# Reading a minibinder interface, one mutant at a time

The starting design is a helical minibinder of 72 residues, modelled with its first and third helices against an ABM domain-containing protein from Ilyonectria.

Target: MGIELPPIPEGEFIIIGTVYAKPEYLEEIKHLMRRSLQLAESEPGVLDLVVSYHPDEPTTFYAYERYTGREAYEKHTASKEFLEFSNCDFFARPPFIKVTQKI

Starting design: SEAEDEFFDLLVEARILLNEAEQAGGASEEDEAEFERLMRRIEEVSKSLSPDLQQYSEAHRQQLRADMAALQ

The two are predicted to dock like this:
Amino acid sequence: MGIELPPIPEGEFIIIGTVYAKPEYLEEIKHLMRRSLQLAESEPGVLDLVVSYHPDEPTTFYAYERYTGREAYEKHTASKEFLEFSNCDFFARPPFIKVTQKI
Amino acid sequence: SEAEDEFFDLLVEARILLNEAEQAGGASEEDEAEFERLMRRIEEVSKSLSPDLQQYSEAHRQQLRADMAALQ
């Protein structure tokens, strides 16, 4: 199941997301997220990409993603790494996504 | 590690193969051959993993085989 692109504002913006993993594929989805994180290290338009979780809730992950703009977001989400992640069958529920801007 | 990265790459590849075969209405002979190649490679890479990950590999290989059998 793919994720439709949200309306993206002009300029720098932030994605706040929640990822829900199927317990039986927890390590696989973490691997896919790590691949996207590694890619982001080489993308100057990805200013921050952090995925975190609480140890007592190990199948729920929170993403904070800061982009210089639409072009950077589109480049990252068109990558092989992101598409393998976004199209995988390892989600327990659809990811939750908010598009925000820094005040 | 490099071995762990390859292991999880292979597990993901095997799951993608099964998902695509299911969407196509079943596994072709080419799908079955590729699946067996992936399973052999997973088993080989697993020899370099920690004992915990070797147990993880065994459990997931058993599930992958069950899922392939269900497509046939």
């Amino acid at each position: 199941m793919g994720i439709e692109l949200p309306p993206i504002p002009e300029g720098e913006f932030i994605i706040i997301g929640t990822v829900y993993a199927k317990p039986e594929y927890l390590e696989e989805i973490k691997h896919l997220m790590r691949r996207s994180l590694q890619l982001a290290e080489s993308e100057p338009g990805v200013l921050d990409l952090v995925v975190s979780y609480h140890p007592d809730e190990p199948t729920t992950f929170y993403a904070y993603e800061r982009y210089t703009g639409r072009e950077a977001y589109e480049k990252h989400t068109a990558s092989k790494e992101f598409l393998e992640f976004s199209n995988c069958d390892f989600f327990a529920r659809p990811p939750f996504i908010k598009v925000t801007q820094k005040i | 590690s490099e071995a762990e990265d390859e292991f999880f790459d292979l597990l993901v590849e095997a799951r993608i193969l099964l998902n695509e075969a299911e969407q196509a209405g079943g596994a072709s002979e080419e799908d079955e051959a590729e699946f067996e190649r992936l399973m052999r490679r997973i088993e080989e890479v697993s020899k370099s993993l920690s004992p915990d990950l070797q147990q993880y590999s065994e459990a997931h290989r058993q599930q992958l085989r069950a899922d392939m059998a269900a497509l046939q």

On the binder's first helix, Phe8 rests on target Glu27 and His31, while Asp9 hydrogen-bonds to His31 and forms a salt bridge with Arg35. Binder Leu11 and Val12 lie against target Glu28, with Val12 also reaching Leu32. Binder Arg15 leans on the target's loop residues Tyr25 and Phe90, hydrogen-bonding to the tyrosine. From the binder's third helix, Tyr56 covers target Glu27 and Glu28, and both it and His60 hydrogen-bond to Glu28.

Every structure and binding change here is computed by a model, not measured. Mutations are always in the binder, and each mutant is built on and compared with the parent sequence, the best design so far.

## 1. What does Phe8Tyr do?

Result: Predicted binding is essentially unchanged, so the parent sequence stays. Tyrosine keeps the aromatic ring against target Glu27 and His31, and its added hydroxyl finds no new partner.

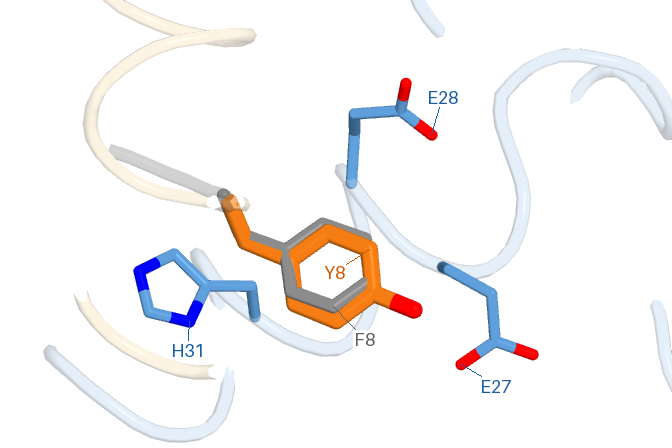
Phe8Tyr beside target Glu27, Glu28 and His31, with the old side chain gray, the new one orange and target residues blue. Dashes in these pictures mark polar contacts in a single prediction; the text counts only contacts that most of the models share.

## 2. How does Leu11Ala/Arg15Glu/Tyr56Trp fare?

Result: It ranks lower and is dropped, with no reliable placement on the target. Alanine offers target Glu28 less surface than leucine, tryptophan lacks the hydroxyl that can bond to it, and glutamate reverses the charge beside target Tyr25. Any of these could matter.

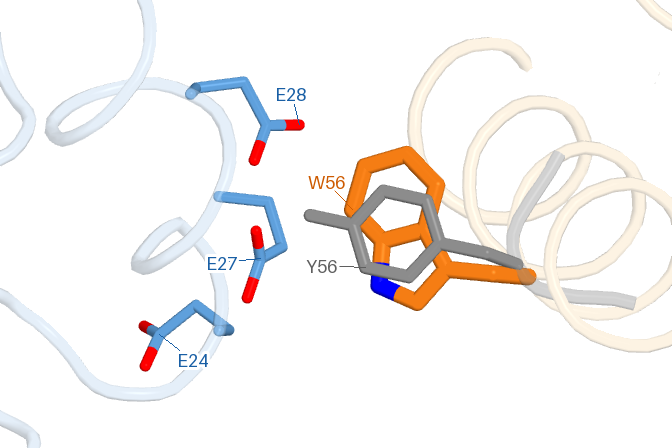
Tyr56Trp overlaid on the parent pose, near target Glu24, Glu27 and Glu28.

## 3. What follows from Leu11His/His60Tyr?

Result: The mutant is predicted to bind more weakly and is set aside. Both original residues meet target Glu28, and the new rings may fit poorly around it, but the pose is too uncertain to tell.

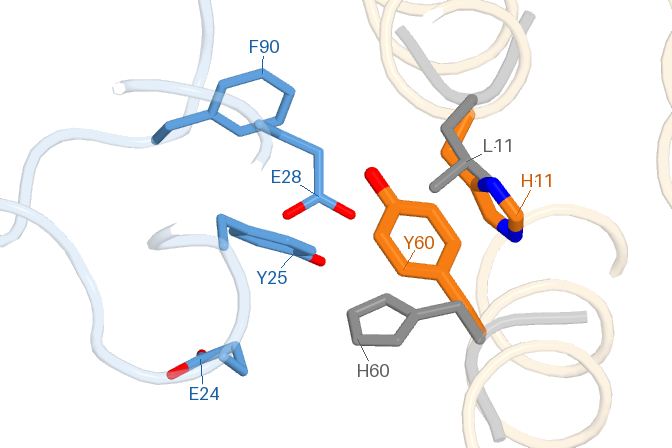
His60Tyr and Leu11His with target Glu24, Tyr25, Glu28 and Phe90.

## 4. What about Leu11Ile/Val12Ile/Tyr56Trp?

Result: The predicted effect is negative, and the parent sequence remains. The mutations preserve broad chemical character but reshape the surface facing target Glu28 and Leu32. The model no longer docks the binder convincingly, which hints that shape matters here.

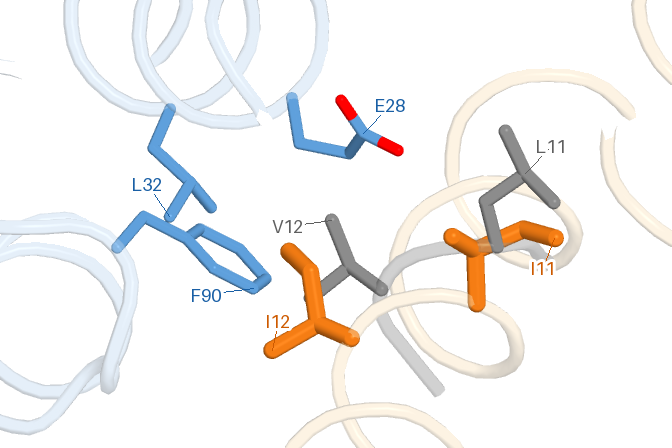
Val12Ile and Leu11Ile near target Glu28, Leu32 and Phe90.

## 5. Where does Val12Asn/Arg15Ile rank?

Result: Lower, so it is discarded. Its binding geometry is unresolved. Asparagine puts a polar group where valine meets the target's nonpolar Leu32, and isoleucine cannot reproduce arginine's hydrogen bond to target Tyr25.

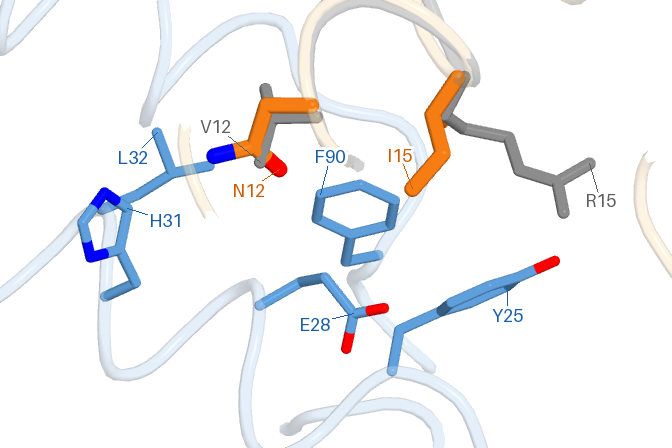
Val12Asn and Arg15Ile overlaid on the parent pose, with target Tyr25, Leu32 and Phe90.

## 6. What comes of Phe8Met/Tyr56Phe/Asp67Asn?

Result: A predicted loss, and nothing is kept. No dependable pose emerges. Binder Asp67 has no steady partner, so suspicion falls on losing the ring against target His31 or the hydroxyl directed at target Glu28.

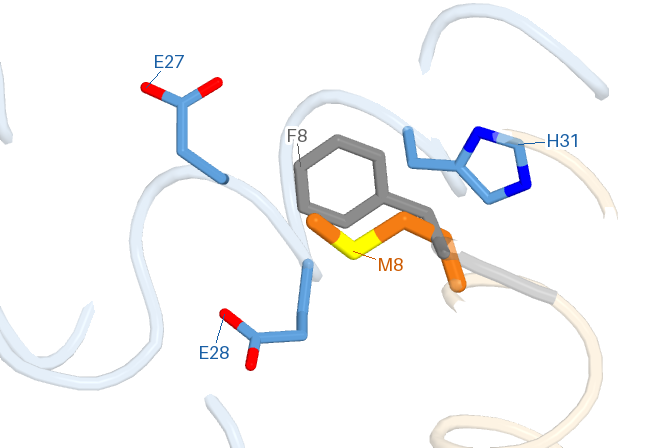
Phe8Met beside target Glu27, Glu28 and His31.

## 7. What does Arg15Asn do?

Result: This mutant ranks lower and is not retained. The model cannot place it with confidence. In this background, the shorter asparagine probably cannot replace arginine's reach to target Tyr25.

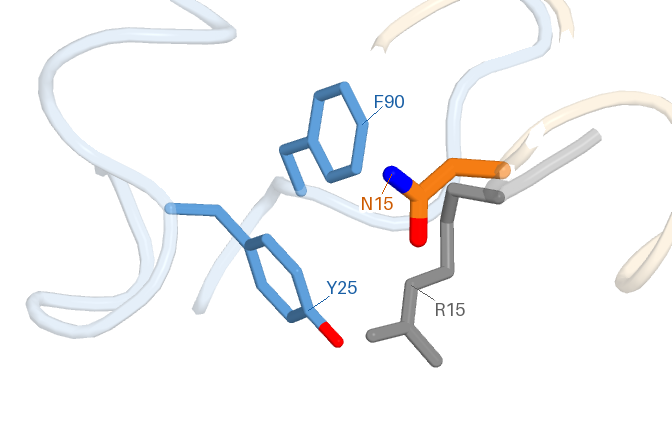
Arg15Asn with target Tyr25 and Phe90.

## 8. How does Phe8Tyr/Arg15Asn/Glu22Arg fare?

Result: It is predicted to bind more tightly and becomes the parent sequence. Binder Tyr8 keeps the contacts with target Glu27 and His31. Binder Asn15 touches target Phe90 but gives up Tyr25, and binder Arg22 has no steady partner.

The contacts do not explain the gain. Alone, Phe8Tyr is neutral and Arg15Asn unfavorable, so Glu22Arg or the combination matters. One possibility is that added positive charge suits this acidic site.

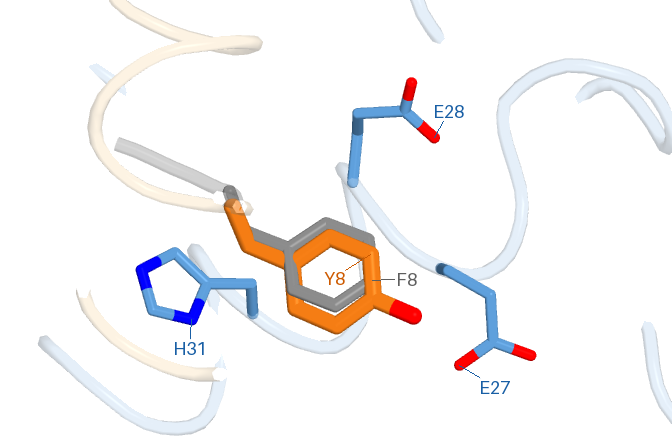
Phe8Tyr next to target Glu27, Glu28 and His31.

## 9. What follows from Tyr8Glu/Leu11Asp/Asn15His?

Result: A large predicted loss, and the mutant is dropped. It has no trustworthy pose. Acids replace side chains that rest on target Glu27 and Glu28, making repulsion a likely cause, though the larger histidine near target Phe90 may contribute.

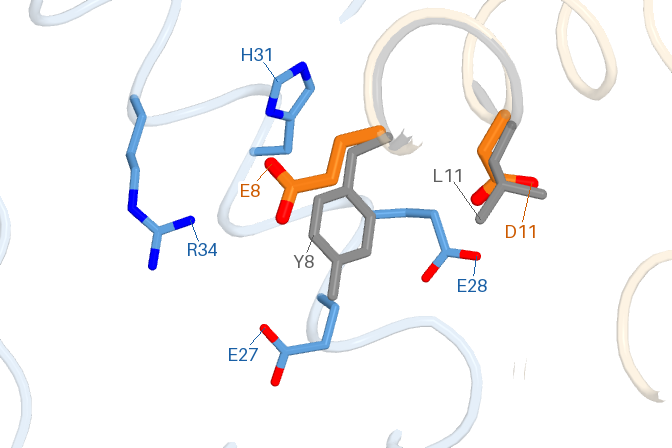
Tyr8Glu and Leu11Asp overlaid on the parent pose, with target Glu27, Glu28 and His31.

## 10. Where does Tyr8Leu/Asp9Ile/His60Tyr rank?

Result: Far lower, leaving the parent sequence in place. The docking is uncertain. Isoleucine can form neither aspartate's hydrogen bond to target His31 nor its salt bridge with Arg35, and the other mutations alter the surfaces meeting target Glu27 and Glu28.

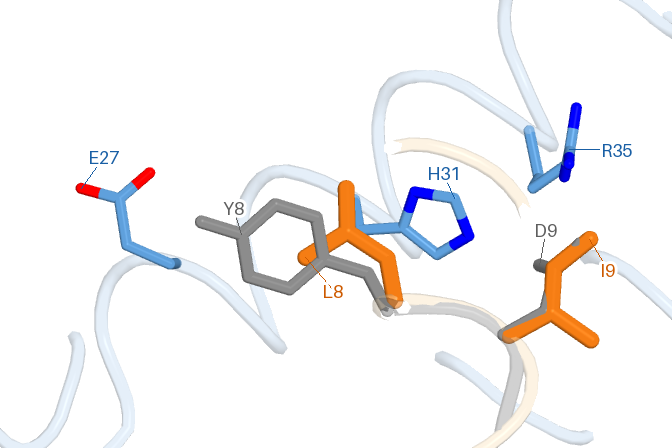
Asp9Ile and Tyr8Leu overlaid on the parent pose, near target Glu27, His31 and Arg35.

## 11. What about Asp9Ser/Asn15Ser/His60Phe?

Result: The predicted effect is strongly negative, so it is discarded. The model finds no clear arrangement. Ser9 lacks the charge to pair with target Arg35, Ser15 offers target Phe90 less surface, and Phe60 cannot hydrogen-bond to target Glu28.

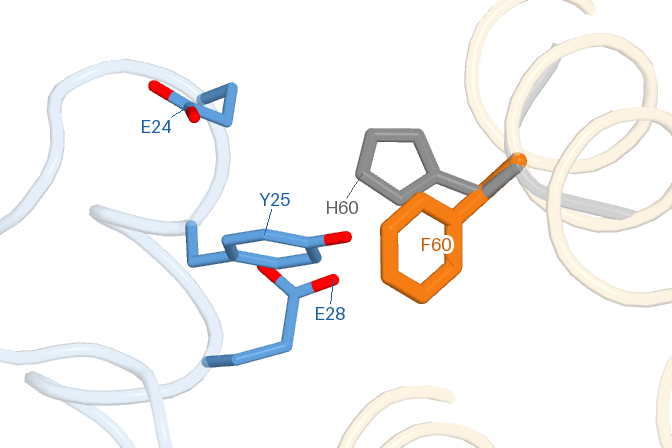
His60Phe overlaid on the parent pose, with target Glu24, Tyr25 and Glu28.

## 12. What comes of Asp5Gln/Tyr56Lys?

Result: The mutant is predicted to bind much more weakly and is not kept. Binder Asp5 only grazes target His31 and Arg35, though its charge may help there, and lysine removes the ring lying on target Glu27 and Glu28. Without a reliable pose or single mutants, the cause stays open.

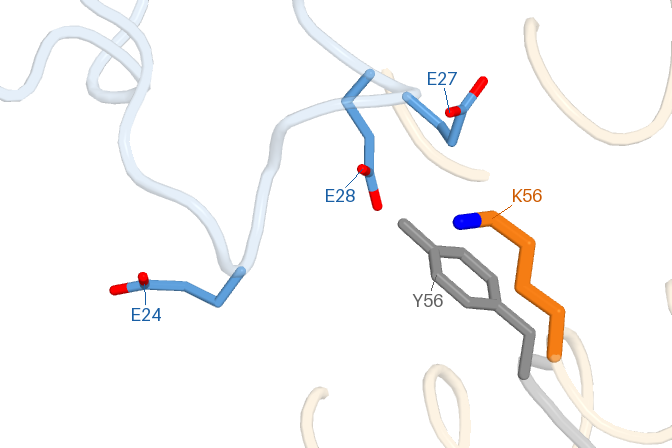
Tyr56Lys near target Glu24, Glu27 and Glu28.

## 13. What does Ile16Val/Glu20Gln do?

Result: It brings a large predicted gain and is carried forward. Binder Ile16 meets only target Glu84, whereas the smaller valine also reaches Asn87 and Cys88. Binder Gln20 brushes target Asn87. Elsewhere, binder Val12 adds contacts with target Glu84 and Phe90, and binder Asn19 hydrogen-bonds to the backbone of target Asn87.

Less bulk and less negative charge may let the first helix settle closer, though neither mutation can be credited separately.

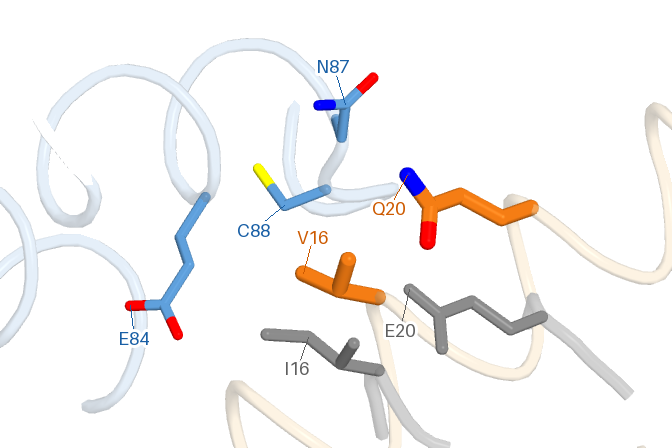
Ile16Val and Glu20Gln with target Glu84, Asn87 and Cys88.

## 14. How does Leu64Tyr fare?

Result: It ranks higher and becomes the parent sequence. Leucine has no steady target contact, but the longer aromatic side chain reaches target Tyr25, a plausible source of the gain. Binder Asn15 also picks up target Asp89, while binder Val12 leaves target Glu28, suggesting a small shift in seating.

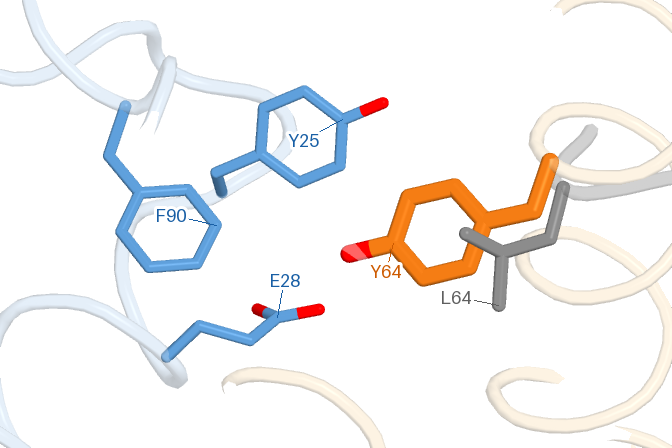
Leu64Tyr beside target Tyr25, Glu28 and Phe90.

## 15. What follows from Tyr56Lys/His60Gly/Gln63Ser?

Result: The predicted effect is positive, and all three mutations are kept. Binder Lys56 trades tyrosine's packing and hydrogen bond for a salt bridge with target Glu28. Glycine gives up histidine's contacts with target Glu24, Tyr25 and Glu28, and binder Ser63 skims target Tyr25 as glutamine does.

The charge pair may outweigh those losses, but its share is not isolated. Tyr56Lys also appears in the much lower-ranked mutant 12, so its company evidently matters.

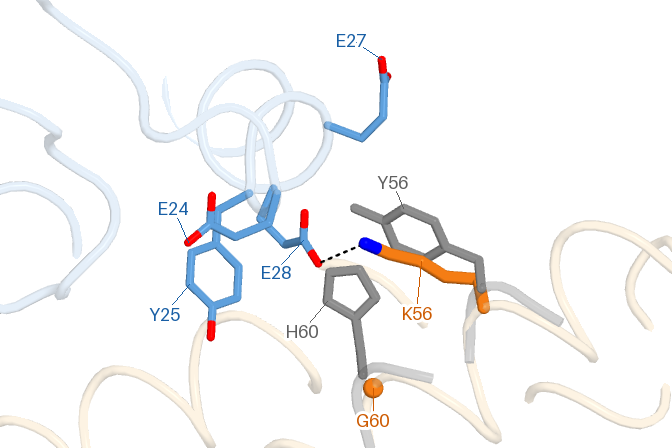
Tyr56Lys and His60Gly with target Glu24, Tyr25, Glu27 and Glu28.

## 16. What about Asp9Glu/Leu11Ile/Asn15Gln?

Result: It ranks far lower and is set aside, its pose in doubt. Glutamate and glutamine each add one carbon, which may misalign bonds to target His31, Arg35 and the Asp89 backbone. Isoleucine also changes the branching against target Glu28.

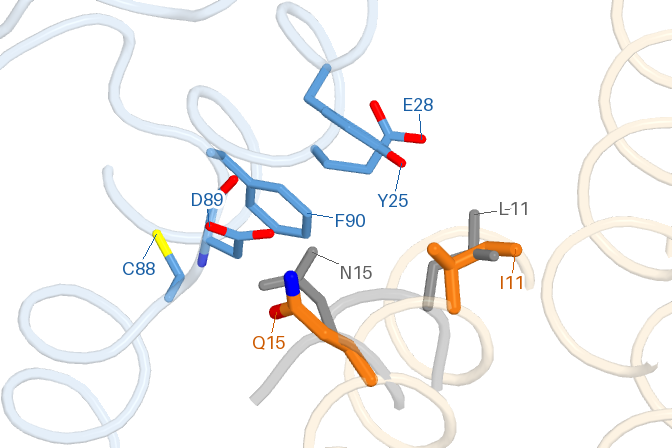
Asn15Gln and Leu11Ile near target Glu28, Asp89 and Phe90.

## 17. What comes of Tyr8Asn/Asn15Ile/Gln20Trp?

Result: Predicted binding is much weaker, and the parent sequence stands. No convincing complex forms in the model. The mutant loses the ring against target His31 and the amide suited to bonding with the target's Asp89 backbone, while tryptophan may crowd target Asn87.

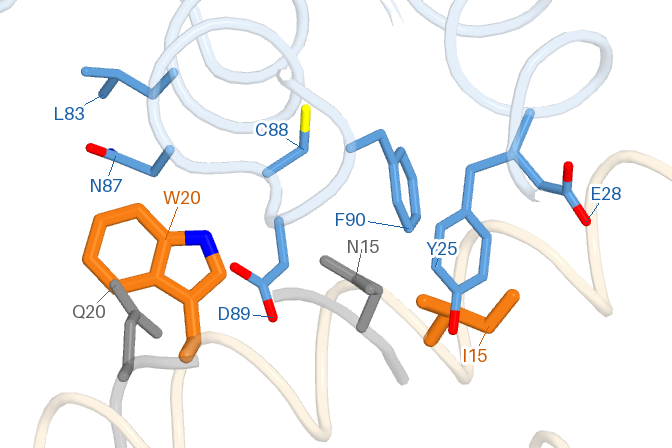
Asn15Ile and Gln20Trp with target Asn87, Asp89 and Phe90.

## 18. What does Tyr8Lys do?

Result: It causes a large predicted loss and is dropped. Lysine still touches target His31, but it loses tyrosine's contacts with Glu27 and Glu28 and brings its positive charge close to target Arg34. Binder Gln20 also loses target Asn87. Poorer packing and repulsion probably both count: nearby acids do not guarantee a salt bridge.

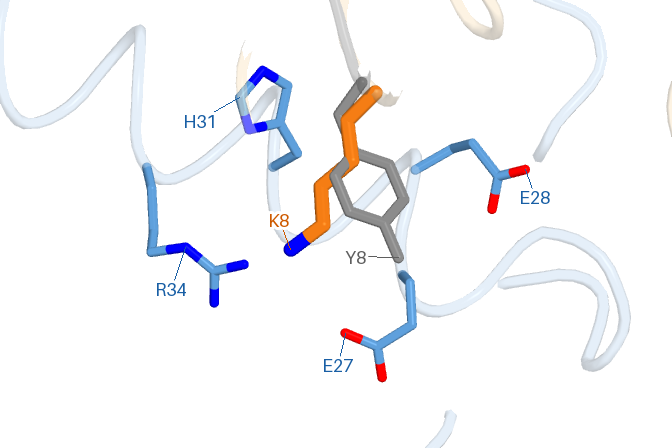
Tyr8Lys among target Glu27, Glu28, His31 and Arg34.

## 19. Where does Asp9Tyr/Asn19Tyr rank?

Result: Far lower, and it is not retained. The binder's position becomes uncertain. Bulky rings replace the aspartate paired with target Arg35 and the asparagine bonded to the backbone of target Asn87 and Cys88, probably disrupting close polar fits.

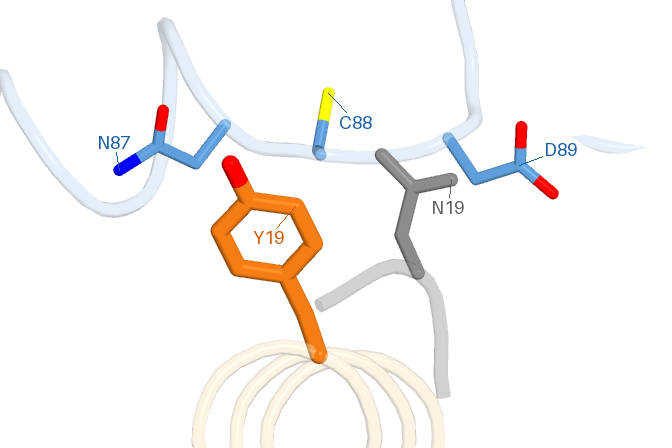
Asn19Tyr beside target Asn87, Cys88 and Asp89.

## What this target wants from a binder

The best design is mutant 15, which includes the mutations from mutants 8, 13 and 14. It ranks far higher than the start, and its interface is confidently predicted.

Final design: SEAEDEFYDLLVEANVLLNQARQAGGASEEDEAEFERLMRRIEEVSKSLSPDLQQKSEAGRQSYRADMAALQ

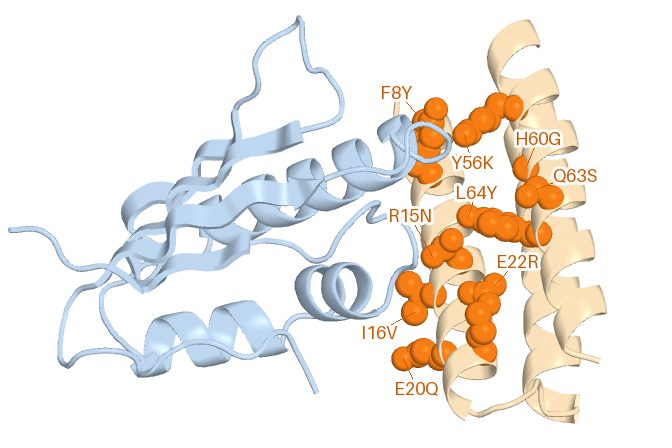
The final complex, with the target pale blue, the binder pale orange and side chains that differ from the start as orange spheres.

The predictions favor a first helix that fits closely along the site. At one end, they favor an aromatic ring at binder position 8, against target Glu27, Glu28 and His31, and aspartate at 9 for target His31 and Arg35. In the middle, the binder's nonpolar Leu11 meets target Glu28, Val12 meets target Leu32, Glu84 and Phe90, and Val16 meets target Glu84, Asn87 and Cys88.

Farther along, short amides at binder positions 15 and 19 bond to the target backbone from Asn87 to Asp89, and neutral Gln20 rests on target Asn87. In the final model, binder Glu13 and Arg22 form salt bridges with target Lys80 and Asp89, respectively. On the third helix, the predictions favor tyrosine at 64 against target Tyr25 and, together with Gly60 and Ser63, lysine at 56 paired with target Glu28.

They disfavor lysine at binder position 8, near target Arg34. Less certainly, because these mutations come in combinations, they argue against acids at 8 and 11, replacing Asp9, and adding bulk at 15, 19 or 20 in the final arrangement.